# Designing a minibinder against a bacterial DOMON-like domain-containing protein

The target is a DOMON-like domain-containing protein from bacteria.

Target sequence: MTAFSLHPFPDQDSDGVTIRGAIAHTEQALVLSFLLQGNLGGLVLPTATEEKRCDNLWQATCLEMFWAEEGEKNYWELNLAPSGAWNVYAFTGYRTGMREEGRIGEPIITTHRTADSFSLTAELRIGILHLDNAPLRVGVSTVLKHRDSRLSYWALAHPEERPDFHAPKTFLLLV

Starting binder: SEEIKEVRKLIDDVIEKVENLGDEELKEELLDKLEILKPFGQSEAAIEILKELIDDIEEIIKK

A model of the two together, with the target as the first chain:
């Protein structure tokens, strides 16, 4: 299991929110948890109970994970909304060849909300992708939508002039 | 599942033990770790990893 903390893009205020989590790679699955803490009242966190596969989740609050085999240009992106909506995309290279990954089924998503925290755990079965047992490179990021309609961008690192969650050098976790 | 319920109880039990530690620095460190681990208790796939981490924490608090 690998723990992580996300950082807002430089010049963005954290607004009293922290984003942490952990990721585990089992033989059958990637298990990802996010823990948002602090002043959540300024965030848009819809918590509807119905899970649906949807496009364009990044236009609102969206928890994201990217993974690639070490040395490979192709990668996947998992998008998770606080409502339980989700999708997985496959890419053949940096921002190219984007398609919905039809081999991946619905993840098991569990959420929990308190006055000052929100957690989401997703179990994504990736065995169908037939990836090697070698470590995967993983990127983690989050788009937060604020009640004033502003978006803030959170990632493991921000090496570019603008937020870029797809940049291969941001896949900093080995799992 | 019954295994998820069992692991959630193990997490709660170890949290209680850590809260009773006299070493404030160690207590804060372990509670912070357990806060991150607790959401994994909702996942069948993470059960074995969680049991190993709980065992590691219990070994630390026995010192």
């Amino acid at each position: 299991m690998t723990a992580f903390s996300l950082h807002p893009f430089p010049d963005q205020d954290s607004d009293g929110v922290t984003i942490r989590g952990a990721i585990a790679h089992t033989e059958q699955a990637l298990v990802l948890s996010f823990l948002l803490q602090g002043n959540l009242g300024g965030l848009v966190l819809p918590t509807a109970t119905e899970e649906k596969r949807c496009d364009n989740l990044w236009q609102a609050t969206c928890l994201e994970m990217f993974w690639a085999e070490e040395g490979e240009k192709n990668y996947w992106e998992l998008n998770l909304a606080p409502s339980g909506a989700w999708n997985v995309y496959a890419f053949t290279g940096y921002r190219t060849g984007m398609r919905e990954e039809g081999r991946i089924g619905e993840p098991i998503i569990t959420t929990h909300r308190t006055a000052d925290s929100f957690s989401l755990t997703a179990e994504l079965r990736i065995g169908i992708l037939h990836l090697d047992n070698a470590p995967l490179r993983v990127g983690v990021s989050t788009v937060l939508k604020h009640r004033d309609s502003r978006l803030s961008y959170w990632a493991l690192a921000h090496p570019e002039e603008r937020p870029d969650f797809h940049a291969p050098k941001t896949f900093l976790l080995l799992v | 599942s019954e295994e998820i319920k069992e692991v959630r109880k193990l997490i709660d039990d170890v949290i209680e033990k850590v809260e009773n530690l006299g070493d404030e620095e160690l207590k804060e460190e372990l509670l912070d770790k357990l806060e991150i681990l607790k959401p994994f208790g909702q996942s069948e796939a993470a059960i074995e990893i969680l049991k190993e981490l709980i065992d590691d924490i219990e070994e630390i608090i026995k010192k």

All structures and effects here are computed, so each outcome reflects a model's view of the interface rather than a measurement.

## Candidate 1: F to M at position 40

The first substitution is F to M at position 40, in the binder's second helix. Predicted affinity rises, and this candidate becomes the template, the design on which the next substitutions are made.

F40 lies against the target's M1, A22, I23, V31 and S33, a mostly nonpolar patch. M40 keeps M1, V31 and S33 but lets go of A22 and I23, so the gain does not come from wider contact. A flexible methionine may settle onto these strands more easily than a rigid ring.

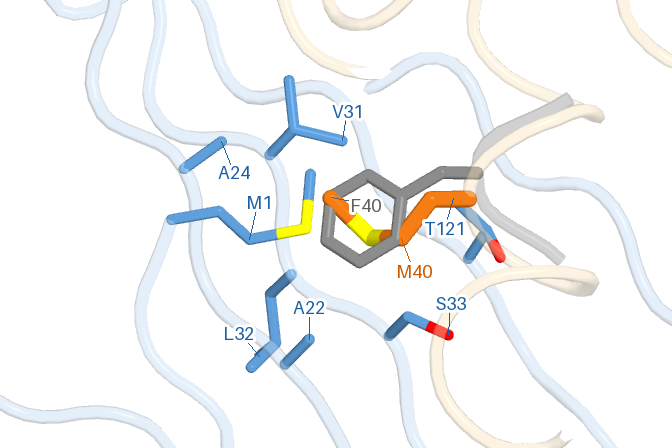
F to M at position 40 near target M1, A22, V31 and S33, with the old side chain in gray, the new one in orange and target residues in blue. In every panel, a dashed line is a polar contact in that particular model; only those that persist from model to model count as bonds in the text.

## Candidate 2: L to N at position 37

With L to N at position 37, also in helix 2, predicted affinity falls sharply. The template keeps its leucine.

L37 rests against the target's M1, one greasy side chain on another. With N37, the model can no longer place the binder reliably. Asparagine is polar and a poor helix former, so it plausibly gives up the hydrophobic contact and unsettles the helix as well.

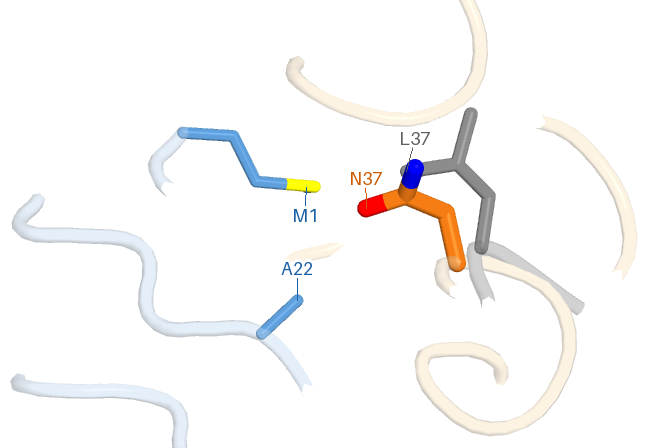
L to N at position 37, overlaid on the template's pose beside target M1 and A22.

## Candidate 3: I to M at position 36

Next comes I to M at position 36 in helix 2. The predicted effect is negative, and the substitution is dropped.

I36 sits over the target's R20 and G21. Glycine has no side chain, which leaves room for a neighbor to lie close to the strand. Methionine is hydrophobic too, yet the M36 binder has no dependable placement. Shape may matter here, with a compact, branched side chain filling the space better than a long, floppy one.

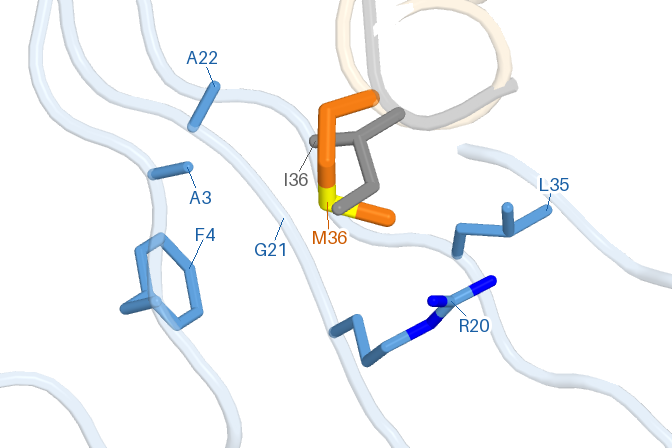
I to M at position 36, with target A3, R20, G21, A22 and L35.

## Candidate 4: L to Y at position 50

Changing L to Y at position 50, in helix 3, is predicted to be harmful. The template stays as it is.

L50 has no consistent contact with the target at this stage, and with Y50 the whole binding pose becomes uncertain. There is no lost contact to explain this. One possibility is that the larger, partly polar ring disturbs the way the binder's own helices fit together.

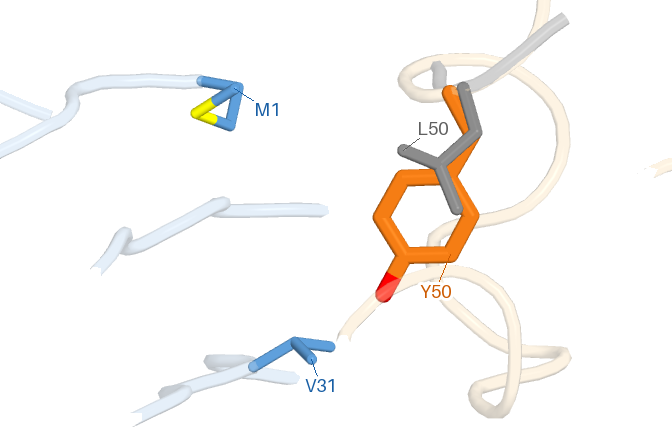
L to Y at position 50, shown with target M1 and V31.

## Candidate 5: E to P at position 48

The substitution E to P at position 48, in helix 3, is predicted to be helpful. It joins M40 in the template.

Neither E48 nor P48 makes lasting contact with the target, so the contacts do not account for the gain. Proline usually disrupts helices, although it is better tolerated near their beginning, where this one lies. It might adjust the start of helix 3, or the loss of a negative charge might help.

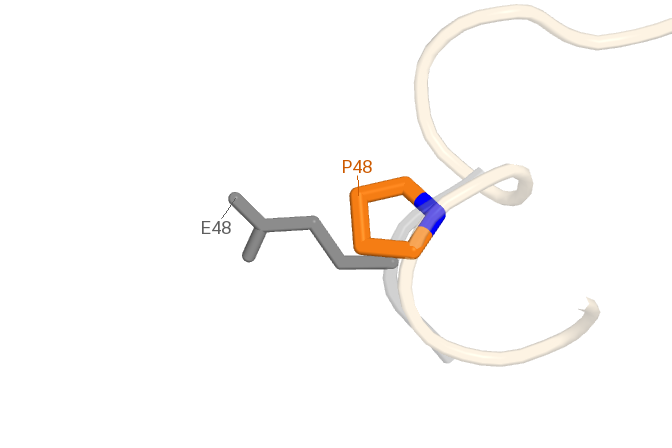
E to P at position 48, with no target residue near enough to be drawn.

## Candidate 6: A to E at position 45

For A to E at position 45, early in helix 3, the predicted effect is strongly negative. Alanine stays.

The small methyl group of A45 nestles against the target's E123. With E45, the model finds no convincing arrangement of the complex. The likely trouble is a longer, negatively charged side chain placed beside another glutamate, bringing both crowding and repulsion.

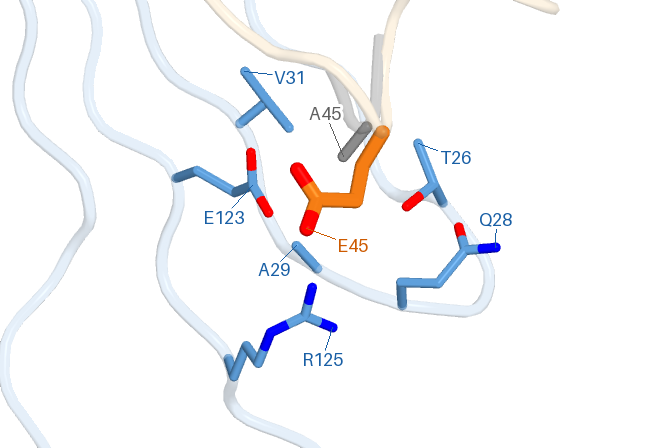
A to E at position 45, overlaid on the template's pose near target T26, V31, E123 and R125.

## Candidate 7: Q to Y at position 42

At the end of helix 2, Q to Y at position 42 leaves predicted affinity about level. The template retains Q42.

The glutamine touches the target's T110 and forms a hydrogen bond with T121. Tyrosine keeps T110 and reaches H112, but gives up that bond. Elsewhere, binder E35 and I36 pick up target L35 and A3 respectively, and A45 gains a backbone hydrogen bond to E123, while M40 loses target A22 and L50 loses M1. These gains and losses seem to cancel.

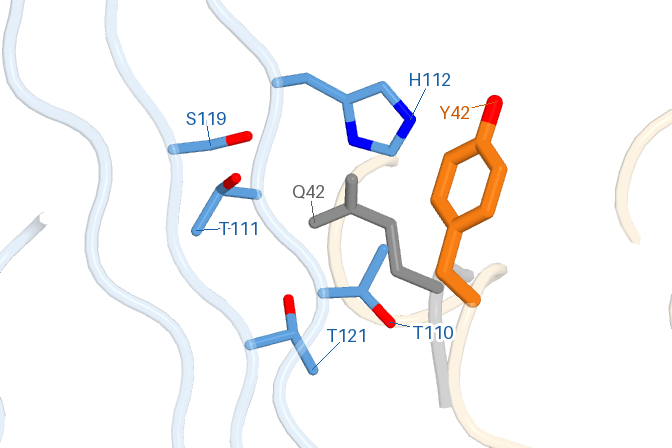
Q to Y at position 42, alongside target T110, H112, S119 and T121.

## Candidate 8: L to Q at position 53

Swapping L to Q at position 53, further along helix 3, is predicted to be harmless, though it brings no clear benefit and is not kept.

Both L53 and Q53 touch the target's M1. Glutamine's methylene groups may supply enough nonpolar surface while its amide stays near water. Binder I36 adds contacts with target A3 and A22, and A46 with V31, while Q42 loses its hydrogen bond to T121. Position 53 does not appear to need a strictly hydrophobic residue.

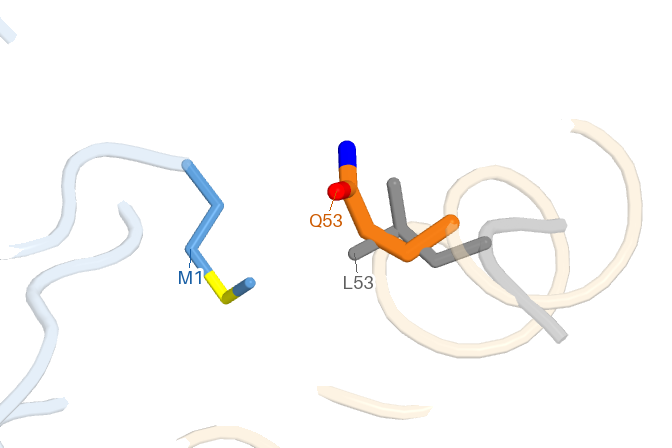
L to Q at position 53, next to target M1.

## Candidate 9: P to V at position 39

Predicted affinity goes up with P to V at position 39 in helix 2. The template now carries V39, M40 and P48.

Valine keeps the same partners as proline, lying against the target's L35 and S119 with a backbone hydrogen bond to T121. The differences are around it. Binder E35 and I36 now both touch target L35, and D32 gains a backbone hydrogen bond to R20, while M40 loses target S33, and I49 and L50 lose M1. Valine may offer enough bulk for this spot while freeing the backbone from proline's ring, letting helix 2 sit better on the strands.

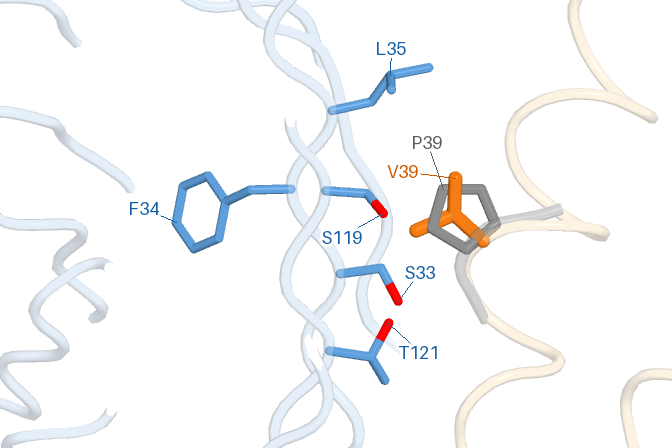
P to V at position 39, facing target S33, L35, S119 and T121.

## Candidate 10: I to F at position 49

When I to F at position 49 is tried in helix 3, predicted affinity falls. I49 remains in the template.

The isoleucine contacts the target's A24 and T26, where a strand runs into a loop. Phenylalanine keeps both and adds H25, but binder M40 loses its hold on target I23 and A24. The ring may be nudging its neighbor away, so extra contact at one position can come at a cost to another.

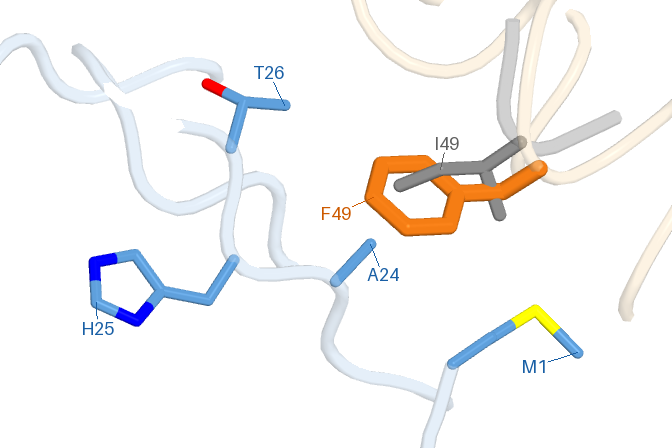
I to F at position 49, with target M1, A24, H25 and T26.

## Candidate 11: V to A at position 39

Back in helix 2, V to A at position 39 is predicted to be very harmful. Valine is retained.

A39 still touches the target's L35, but the contact with S119 and the backbone hydrogen bond to T121 are gone. Binder I36 also loses target L35, and M40 loses A24. Alanine favors helices, so the problem is probably its size. Proline and valine both have enough side chain to span L35 and S119, which may help hold the backbone in place for the bond.

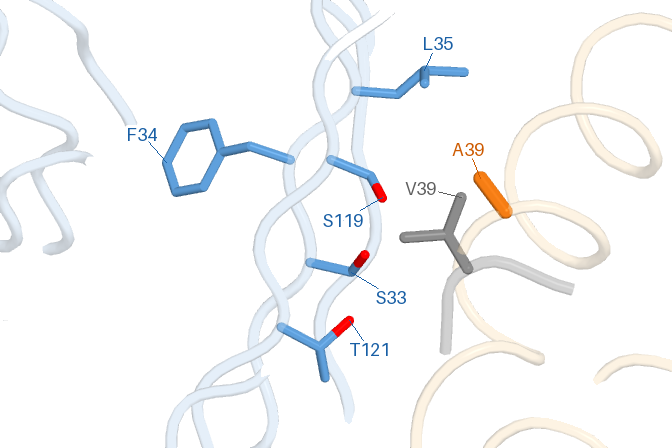
V to A at position 39, opposite target S33, L35, S119 and T121.

## Candidate 12: I to R at position 36, Q to H at position 42

This candidate combines I to R at position 36 with Q to H at position 42, both in helix 2. Predicted affinity drops steeply, and neither is adopted.

In the template, I36 covers the target's R20, G21, A22 and L35, while Q42 touches T110 and hydrogen bonds to T121. The variant has no trustworthy pose. Arginine is a reasonable suspect, since it brings a positive charge to a largely nonpolar spot beside R20, and position 42 has already tolerated a ring. Still, the two effects cannot be separated.

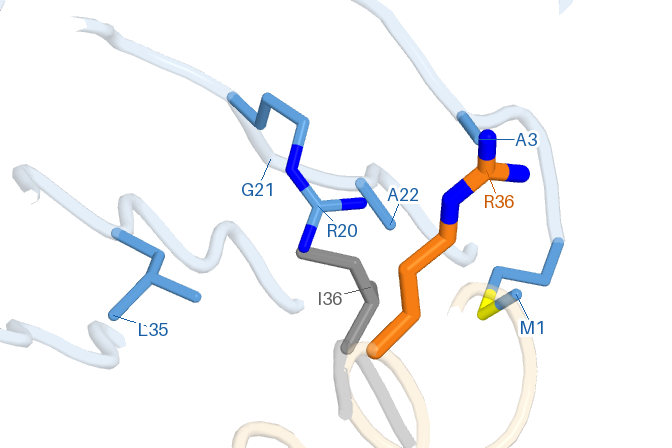
I to R at position 36, overlaid on the template's pose near target A3, R20, G21, A22 and L35.

## Candidate 13: I to V at position 49

The predicted effect of I to V at position 49 is roughly neutral, so the template does not change.

Valine, one carbon smaller, stays in touch with the target's A24 but no longer reaches T26. That contact seems dispensable. Taken with the phenylalanine result, this suggests that the position accepts a little less bulk more readily than a large ring.

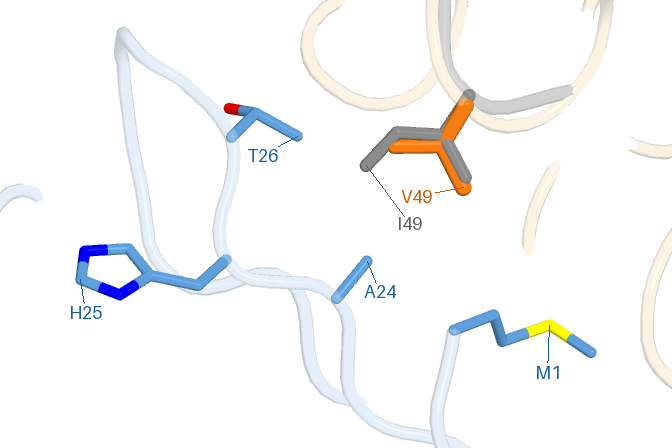
I to V at position 49, near target A24, H25 and T26.

## Candidate 14: I to V at position 36, I to D at position 49

Here I to V at position 36 is paired with I to D at position 49. The predicted effect is severely negative, and both isoleucines stay.

I36 normally spans the target's R20, G21, A22 and L35, and I49 meets A24 and T26. After the substitutions, the model cannot settle on a complex. Valine may be too short for its patch, and aspartate puts a charge where a hydrophobic side chain sat. Either or both could be responsible.

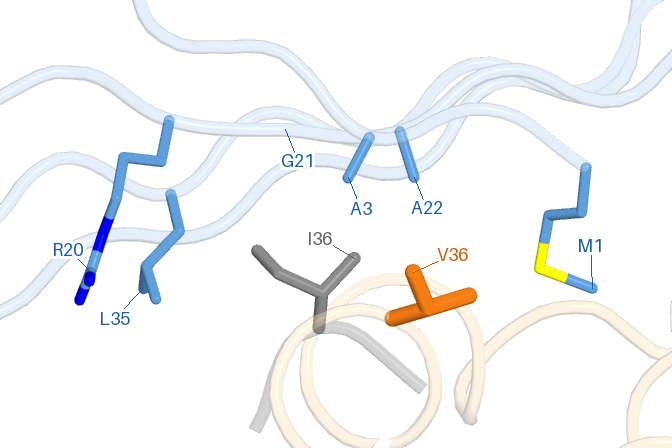
I to V at position 36, shown with target A3, R20, G21, A22 and L35.

## Candidate 15: I to L at position 36, L to M at position 37

Two neighbors in helix 2 change together: I to L at position 36 and L to M at position 37. Predicted affinity rises, and both enter the template.

L36 keeps the target's R20, G21 and L35, and trades A22 for A3. M37 lies against target M1 as the leucine did, and binder V39 gains target S33. Leucine preserves the size and branching of isoleucine while being more comfortable in a helix, and methionine preserves the hydrophobic contact that asparagine is poorly suited to make. Both are plausible contributors, but neither is tested alone.

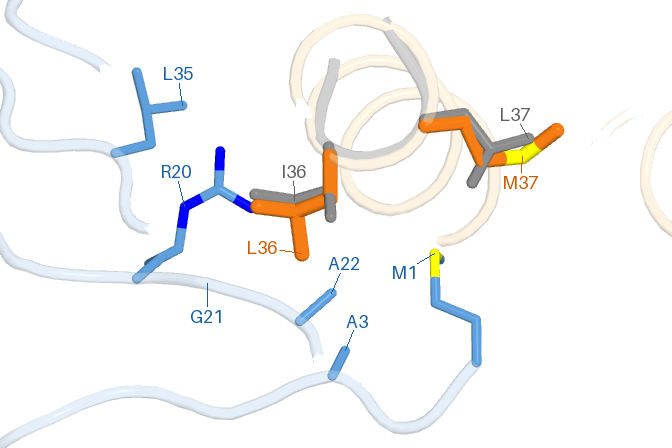
I to L at position 36 and L to M at position 37, with target M1, A3, R20, G21 and L35.

## Candidate 16: E to R at position 2, E to K at position 24

Making E to R at position 2 in helix 1, along with E to K at position 24 in helix 2, has little effect on predicted affinity. The pair is not carried forward.

Neither position engages the target in any sustained way, before or after. Reversing both charges changes little, which fits their being away from the interface.

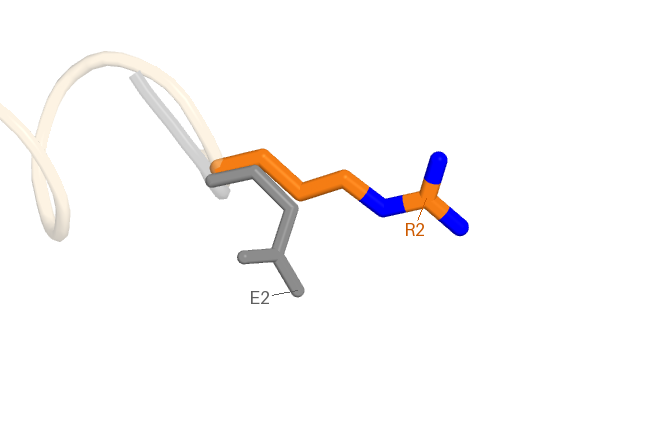
E to R at position 2, with no target residue close enough to appear.

## The resulting design

The best design is candidate 15, which differs from the start by L36, M37, V39, M40 and P48. Its predicted affinity is far higher than the starting binder's, and its interface is modelled with confidence.

Final binder: SEEIKEVRKLIDDVIEKVENLGDEELKEELLDKLELMKVMGQSEAAIPILKELIDDIEEIIKK

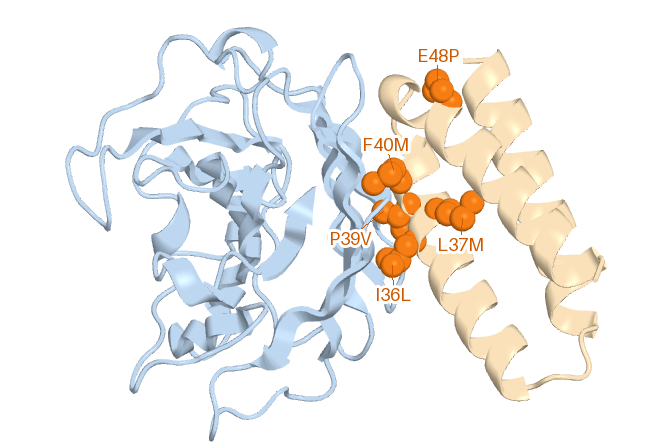
The whole final complex, with the target in pale blue, the binder in pale orange and the side chains that differ from the start as orange spheres.

## What this target wants

The predictions favor a row of medium-sized hydrophobic side chains on helix 2, laid across the target's strands. Position 36 suits a branched residue, leucine or isoleucine, over target R20, G21 and L35. Position 37 suits methionine or leucine against target M1. Valine is favored at 39, where it meets target S33, L35 and S119 and keeps a backbone hydrogen bond to T121. Methionine is preferred to phenylalanine at 40, and in the final model it reaches target M1, A22, I23, A24 and V31.

Polar contacts flank this row, though most are not tested by substitution. Binder E35 forms a salt bridge with target R20 and a hydrogen bond with Q37, and D32 makes a backbone hydrogen bond to R20. Binder Q42 bonds to target S119 and T121, and S43 and E44 to E123, the latter through the backbone. In helix 3, the predictions favor alanine at 45, proline at 48 for reasons that remain unclear, and isoleucine or valine at 49. Positions 42 and 53 allow some freedom.

The predictions argue against an acidic side chain at 45 beside target E123, asparagine at 37, a side chain as small as alanine at 39, methionine at 36, and large aromatic rings at 49 or 50. Charged residues at 36 and 49 and valine at 36 also look risky, although they appear only in paired substitutions.